# Reading a nanobody interface on an SseB domain protein

The target is an SseB N-terminal domain-containing protein from Pseudonocardiaceae, possibly just one domain of it. The site spans strands rich in valine, loops bearing charged residues, and part of a helix.

Target sequence: MAYVPATVVAEDVAFELRRTAEGGLALPAYSTLDDLVRCCGPRQRWVSVRTEGVAECARACGADVVLWDVALPEEAFR

Starting nanobody (VHH): QVQLVESGGGLVQAGGSLRLSCAASGSTDNIISMGWYRQAPGKQRELVAAINSLDVMTYADSVKGRFTISRDNAKNTVYLQMNSLKPGDTAVYYCNLRKRVGSDIERYWGQGTQVTVSS

Predicted complex (target, then binder):
């Protein structure tokens, strides 16, 4: 399972994308819930997807890259 | 145009488990999502869990870590495994299916299955 930052309204999922230094879009993904909480804070909303499906999710939402287990600065925590 | 048949509800003691099933038949092309809602007496119907065409799974905060949604890709069937059940989970559980028909999204509901969790 991969855990992906997202906002959910009813059944609709909006992935929380991040800008890269190069100006592109990244889809953050986390290998465990513990990693997501440590990297994004305990109030981070998420969805789960099979790990092999993350690349398809990135393509579907227009992300240029998937970033695994990347920590947010604490001031960016929800 | 789409028929949804739920099964697996019943009476269970707190801490117990149940597994709900929902089979879709009829015009099942272009499915956007399938999932489960629940409604307790005097409350609004709320989303419990959903799985979409990318197999992305979502859960209500109150059920995260206790409930698991899954799909049998070959059979247009979704399951809800409900573990560590609490009296607050008591409700009628409804299967829901959304599909695209032209420019519209159509939503279909099952008849519901009662889940009762005794203390």
């Amino acid at each position: 399972m991969a855990y992906v930052p997202a906002t959910v309204v009813a059944e609709d999922v909006a992935f929380e994308l991040r800008r890269t230094a190069e100006g592109g879009l990244a889809l953050p993904a986390y290998s465990t819930l513990d990693d997501l909480v440590r990297c994004c804070g305990p109030r981070q909303r998420w969805v789960s997807v099979r790990t092999e499906g993350v690349a398809e999710c990135a393509r579907a939402c227009g992300a240029d890259v998937v970033l695994w287990d990347v920590a947010l600065p604490e001031e960016a925590f929800r | 145009q789409v028929q949804l048949v739920e099964s697996g509800g019943g009476l269970v003691q707190a801490g117990g488990s149940l597994r709900l099933s929902c089979a879709a038949s009829g015009s099942t092309d272009n499915i956007i999502s399938m999932g489960w809602y629940r409604q307790a007496p005097g409350k609004q119907r709320e989303l419990v869990a959903a799985i979409n065409s990318l197999d992305v799974m979502t859960y209500a905060d109150s059920v995260k870590g206790r409930f698991t949604i899954s799909r049998d890709n070959a059979k247009n069937t979704v399951y809800l495994q409900m573990n560590s059940l609490k009296p607050g989970d008591t409700a009628v559980y409804y299967c829901n299916l959304r599909k695209r028909v032209g420019s519209d999204i159509e939503r279909y509901w099952g008849q519901g299955t009662q889940v009762t969790v005794s203390s």

All structures and outcomes here are computed predictions, untested by experiment. Numbering runs sequentially along each chain rather than following an antibody scheme. Every edit is made to the binder, and each trial is compared with the reference, the best design so far.

## Trial 1

Problem: Binder Asp55, in CDR2, forms a salt bridge with target Arg50. What does D55E do?

Solution: It comes out ahead in the prediction and becomes the reference. Glu55 keeps the bridge, and its longer side chain may reach it more comfortably.

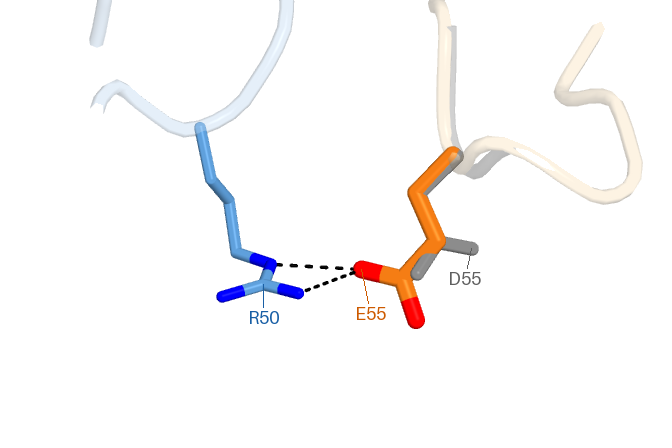
D55E beside target Arg50, with the old side chain gray, the new one orange and target residues blue. Here and below, any dashes link polar atoms that lie close in one sampled model; only those that persist from model to model count as bonds in the text.

## Trial 2

Problem: Binder Arg98, in CDR3, packs against target Glu11 and forms salt bridges with Glu11 and Asp12. How does R98H fare?

Solution: It falls far behind in the prediction. His98 still touches Glu11, but its bridges vanish, as does binder Arg107's. New contacts elsewhere, including a bridge from binder Asp61 to target Arg45, do not compensate. Histidine is probably too short and too weakly charged.

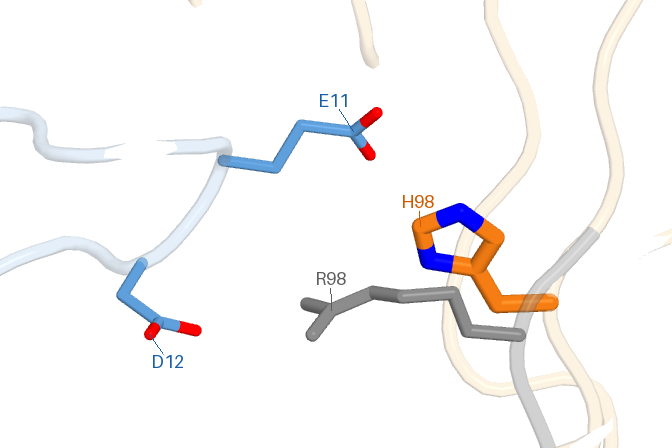
R98H with target Glu11 and Asp12.

## Trial 3

Problem: Binder Thr58 (CDR2) rests on target Val8 and Val47, while Asp29 (CDR1) and Lys99 (CDR3) make no lasting contact. What follows from D29F + T58F + K99R?

Solution: The variant is predicted to bind more tightly, and all three edits carry forward. Phe58 adds target Glu11 and Val13 to its contacts, and binder Ser33 hydrogen-bonds to Glu11. Phe29 and Arg99 stay off the interface. A ring covering the valines plausibly helps, though no edit is isolated.

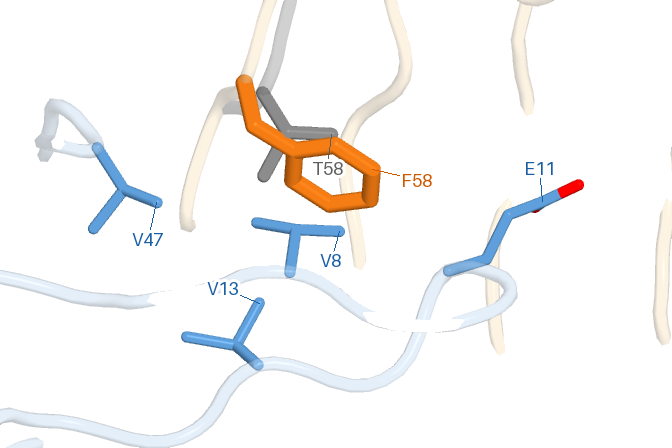
T58F among target Val8, Glu11, Val13 and Val47.

## Trial 4

Problem: In CDR2, binder Ala50 grazes target Glu11, and Glu55 pairs with target Arg50. What about A50N + E55G?

Solution: The pair comes out ahead in the prediction, giving a new reference. Asn50 has no steady contact, and Gly55 only brushes target Ser48 and Val49. Binder Leu54 gains target Ala60, while binder Ser33's hydrogen bond and Tyr37's packing with Glu11 disappear. Glycine may let the loop settle differently, but the contacts leave the gain largely unexplained.

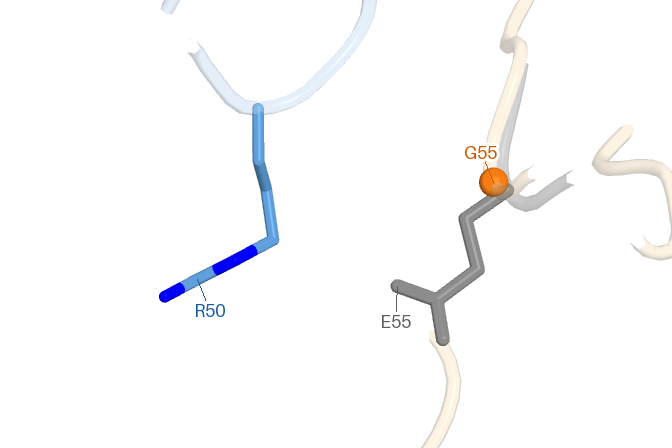
E55G near target Arg50.

## Trial 5

Problem: In CDR2, binder Leu54 lies against target Glu56 and Ala60, Val56 against target Val13, Val47 and Val49, and Tyr59 skims target Ser48. How does L54H + V56G + Y59F compare?

Solution: It lands far behind in the prediction, with no reliable placement on the target. Stripping nonpolar surface from positions 54 and 56 is a possible cause.

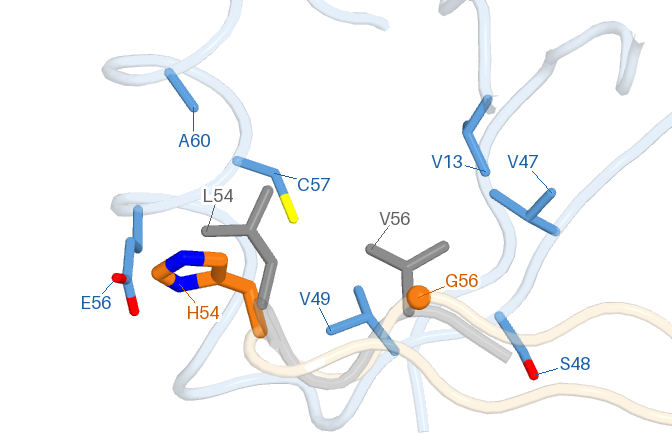
L54H + V56G overlaid on the reference pose, near target Val13, Val47, Val49, Glu56 and Ala60.

## Trial 6

Problem: Binder Leu54 meets the target helix at Glu56 and Ala60. What does L54P do?

Solution: Predicted binding is much weaker, and the pose is uncertain. Proline lacks leucine's reach and may also distort the loop.

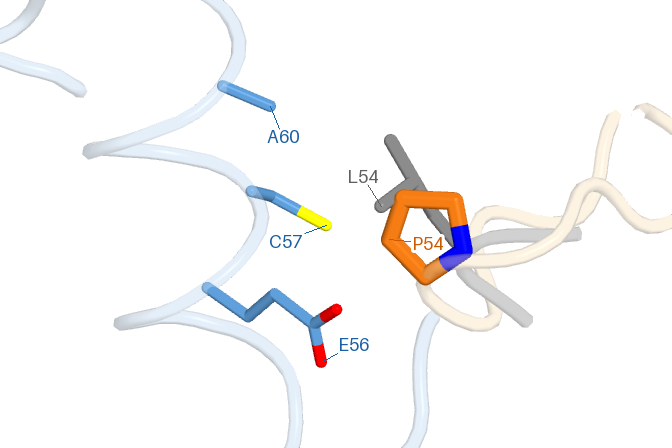
L54P with target Glu56, Cys57 and Ala60.

## Trial 7

Problem: Binder Asn52 (CDR2) lightly touches target Val13, and Phe58 covers target Val8, Glu11, Val13 and Val47. What about N52T + F58V?

Solution: The prediction puts it far behind. Val58 retains only Val8, and Thr52 has no steady partner. Binder Leu54 loses target Ala60, although binder Tyr37 packs on Glu11 again. Reduced coverage probably matters, but Thr52 may contribute.

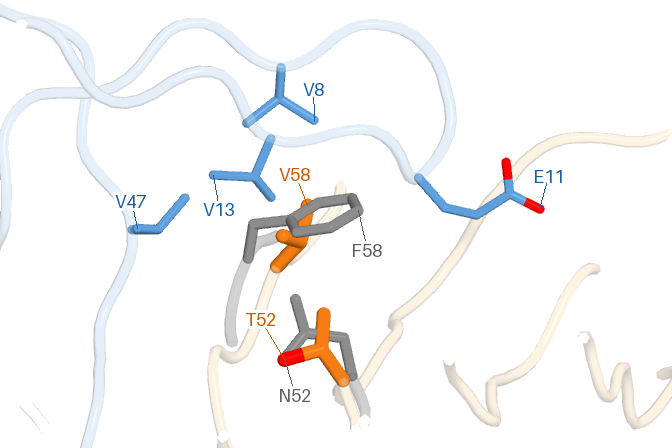
N52T + F58V with target Val8, Glu11, Val13 and Val47.

## Trial 8

Problem: Binder Gly55 brushes the target strand, Phe58 covers valines, and Arg98 pairs with target Glu11 and Asp12. How does G55T + F58D + R98F fare?

Solution: It is predicted to bind far more weakly, and no clear pose emerges. Asp58 would put negative charge near Glu11, while Phe98 cannot form salt bridges. Any of the edits could be responsible.

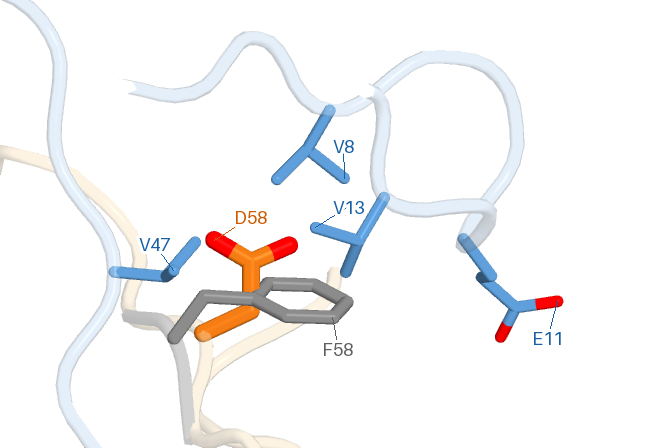
F58D placed on the reference pose, with target Val8, Glu11, Val13 and Val47.

## Trial 9

Problem: Binder Leu54 touches both acidic Glu56 and nonpolar Ala60 on the target. What follows from L54K?

Solution: It comes out far behind in the prediction, without a dependable pose. Lysine could in principle pair with Glu56, but leucine's branched, nonpolar shape seems to matter more.

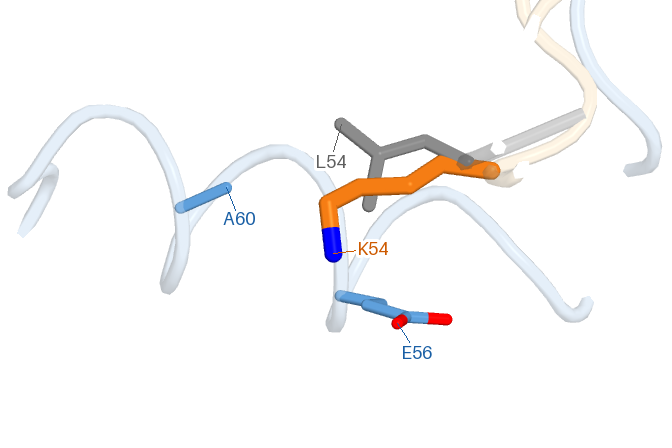
L54K overlaid on the reference pose, beside target Glu56 and Ala60.

## Trial 10

Problem: Binder Val56 sits against target Val13, Val47 and Val49. What does V56Y do?

Solution: Binding is predicted to be much weaker, and the binder's position is unresolved. Tyrosine is probably too bulky for this spot.

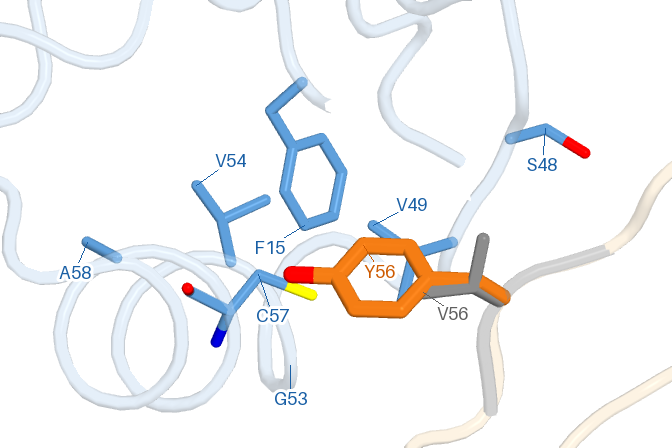
V56Y on the reference pose, near target Phe15, Ser48, Val49 and Cys57.

## Trial 11

Problem: Binder Arg98 bridges to target Glu11 and Asp12. How does R98N compare?

Solution: It trails far behind in the prediction, with no trustworthy pose. Like histidine, asparagine can hydrogen-bond, which suggests that polarity cannot replace arginine's reach and charge.

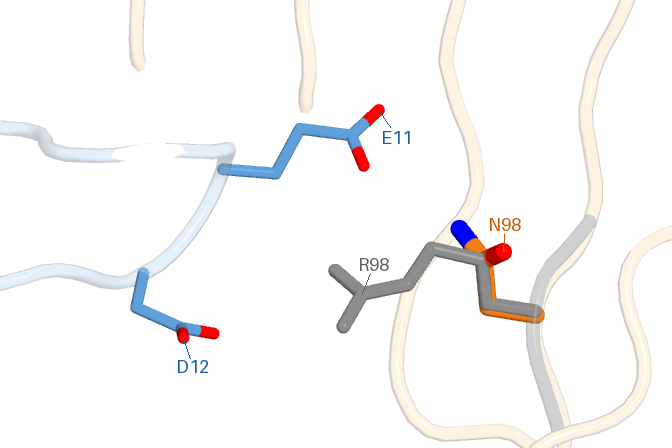
R98N placed on the reference pose, with target Glu11 and Asp12.

## Trial 12

Problem: Binder Gly55 and Tyr59 skim target Ser48, and Arg107 (CDR3) forms a salt bridge with target Glu11. What about G55A + Y59F + R107F?

Solution: The variant is predicted to bind far more weakly and finds no settled pose. Removing Arg107's charge is a plausible cause, though the other edits are not cleared.

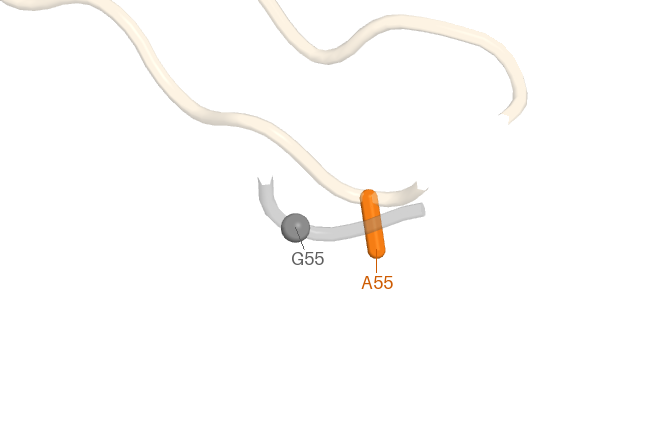
G55A, with no target residue close enough to draw.

## Trial 13

Problem: Binder Gly55 brushes target Ser48 and Val49, Phe58 covers valines, and Arg107 pairs with target Glu11. What follows from G55P + F58V + R107I?

Solution: It falls far behind in the prediction, its placement uncertain. A stiffer loop, a smaller nonpolar side chain and a missing charge could each contribute.

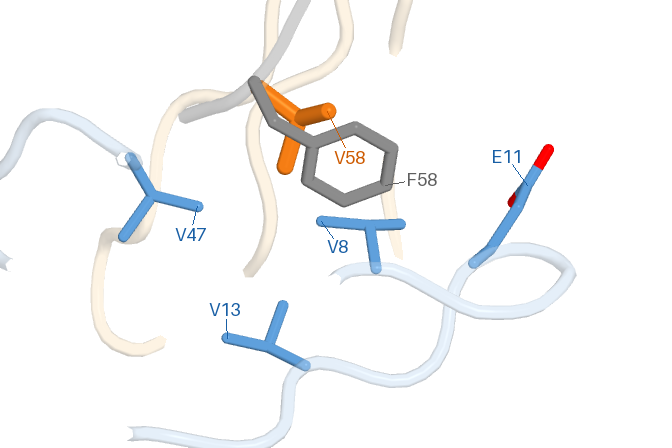
F58V with target Val8, Glu11, Val13 and Val47.

## Trial 14

Problem: Binder Gly55 lies near target Val49, Val56 nestles among valines, and Arg98 engages the target's acidic pair. How does G55L + V56I + R98A fare?

Solution: Predicted binding is far weaker, with no reliable pose. Given the other replacements of Arg98, alanine might suffice to explain this, so little can be said about Leu55 or Ile56.

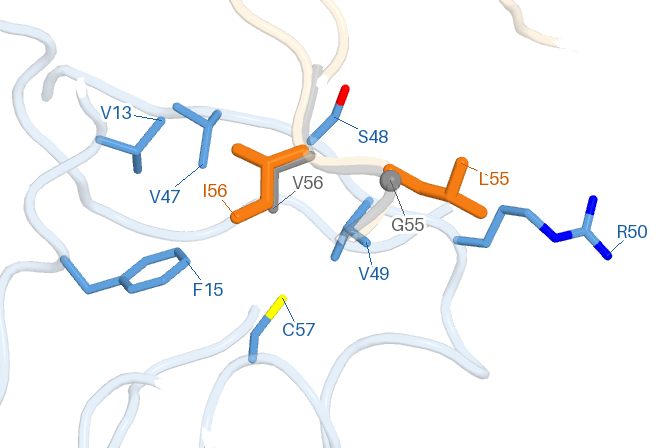
G55L + V56I overlaid on the reference pose, near target Val13, Val47, Val49 and Arg50.

## Trial 15

Problem: Binder Val56 contacts target Val13, Val47 and Val49. What does V56L, one carbon larger, do?

Solution: It comes out far behind in the prediction, and the pose is unclear. Since leucine is also nonpolar, valine's size and branching close to the backbone probably matter.

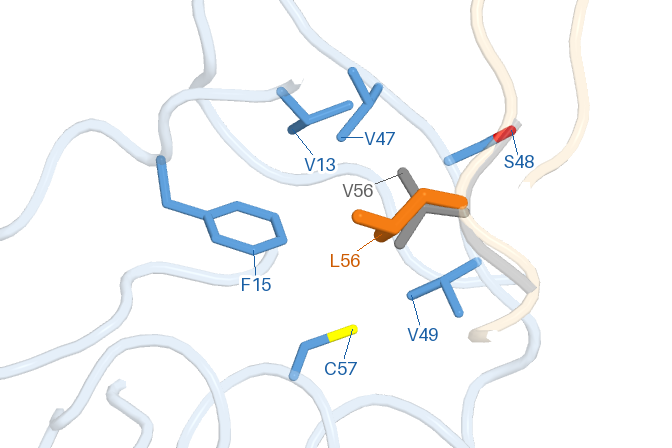
V56L on the reference pose, with target Val13, Phe15, Val47 and Val49.

## Trial 16

Problem: Binder Met57 (CDR2) packs against target Met1 and Val49, and its backbone hydrogen-bonds to that of target Ser48. What about M57Y?

Solution: It is predicted to bind much more weakly and cannot be placed with confidence. A rigid ring may fit poorly where flexible methionine lies, disturbing the backbone pairing.

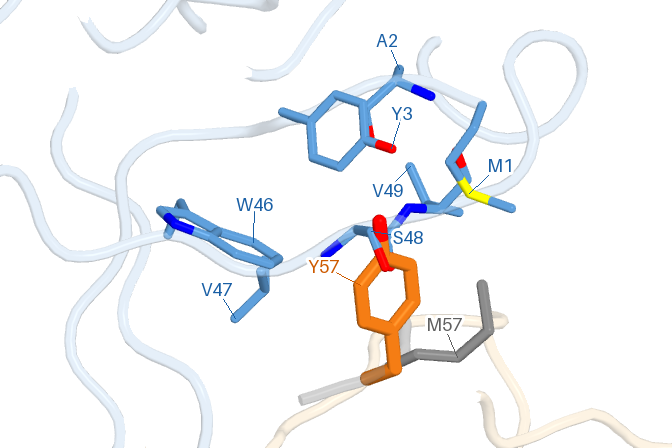
M57Y placed on the reference pose, near target Met1, Tyr3, Ser48 and Val49.

## Trial 17

Problem: Binder Asn52 grazes target Val13, and Leu54 rests on target Glu56 and Ala60. How does N52T + L54F compare?

Solution: The prediction leaves it far behind, without a definite pose. Phenylalanine may be the wrong shape for the helix surface, but Thr52 also appears in trial 7 and could share the blame.

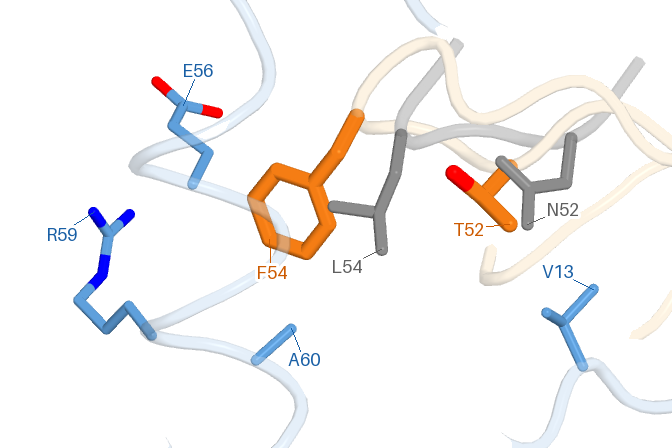
N52T + L54F with target Val13, Glu56, Arg59 and Ala60.

## Trial 18

Problem: Binder Leu54 touches the target helix, Gly55 skims the strand, and Phe58 covers valines. What follows from L54R + G55L + F58W?

Solution: Binding is predicted to be far weaker, with no dependable placement. All three side chains grow, so crowding is possible, and Arg54 repeats the charge introduced in trial 9.

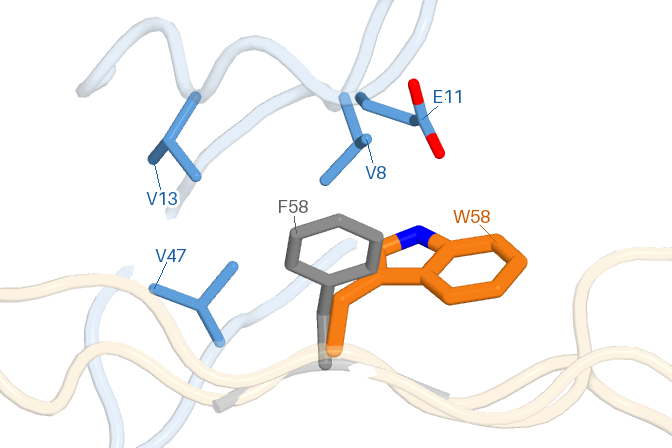
F58W overlaid on the reference pose, with target Val8, Glu11, Val13 and Val47.

## What this target wants

The best design is the reference from trial 4, carrying D29F + A50N + D55G + T58F + K99R. It comes out far ahead of the start in the prediction, with a confidently modelled interface.

Final nanobody: QVQLVESGGGLVQAGGSLRLSCAASGSTFNIISMGWYRQAPGKQRELVANINSLGVMFYADSVKGRFTISRDNAKNTVYLQMNSLKPGDTAVYYCNLRRRVGSDIERYWGQGTQVTVSS

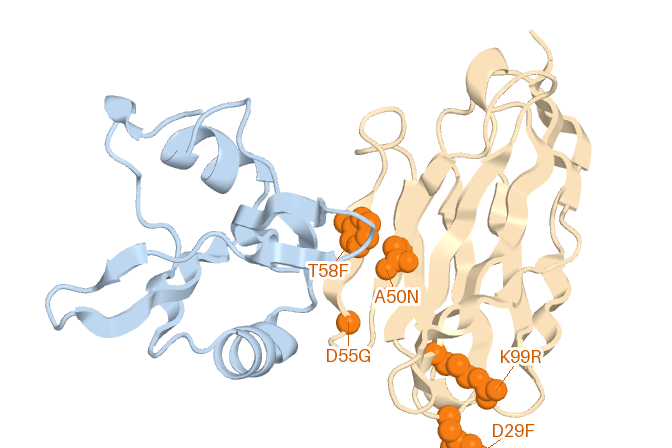
The final complex, with the target pale blue, the binder pale orange and side chains that differ from the start as orange spheres.

The predictions favor closely fitted nonpolar side chains in CDR2: Leu54 against the target helix, compact Val56 among the target's valines, and flexible Met57 with its backbone paired to target Ser48. Aromatic Phe58 and small Gly55 also feature, although each arrives alongside other edits. A salt bridge to target Arg50 appears dispensable.

At target Glu11 and Asp12, the predictions favor long, positive side chains: binder Arg98 and, less certainly, Arg107. In the binder's framework, Tyr37 hydrogen-bonds to Glu11 and Lys64 packs against target Trp46, though neither is varied here.

The edits to avoid, on these predictions, are those that put proline or positive charge at binder position 54, enlarge Val56, place tyrosine at 57, or replace Arg98 with a shorter, neutral side chain.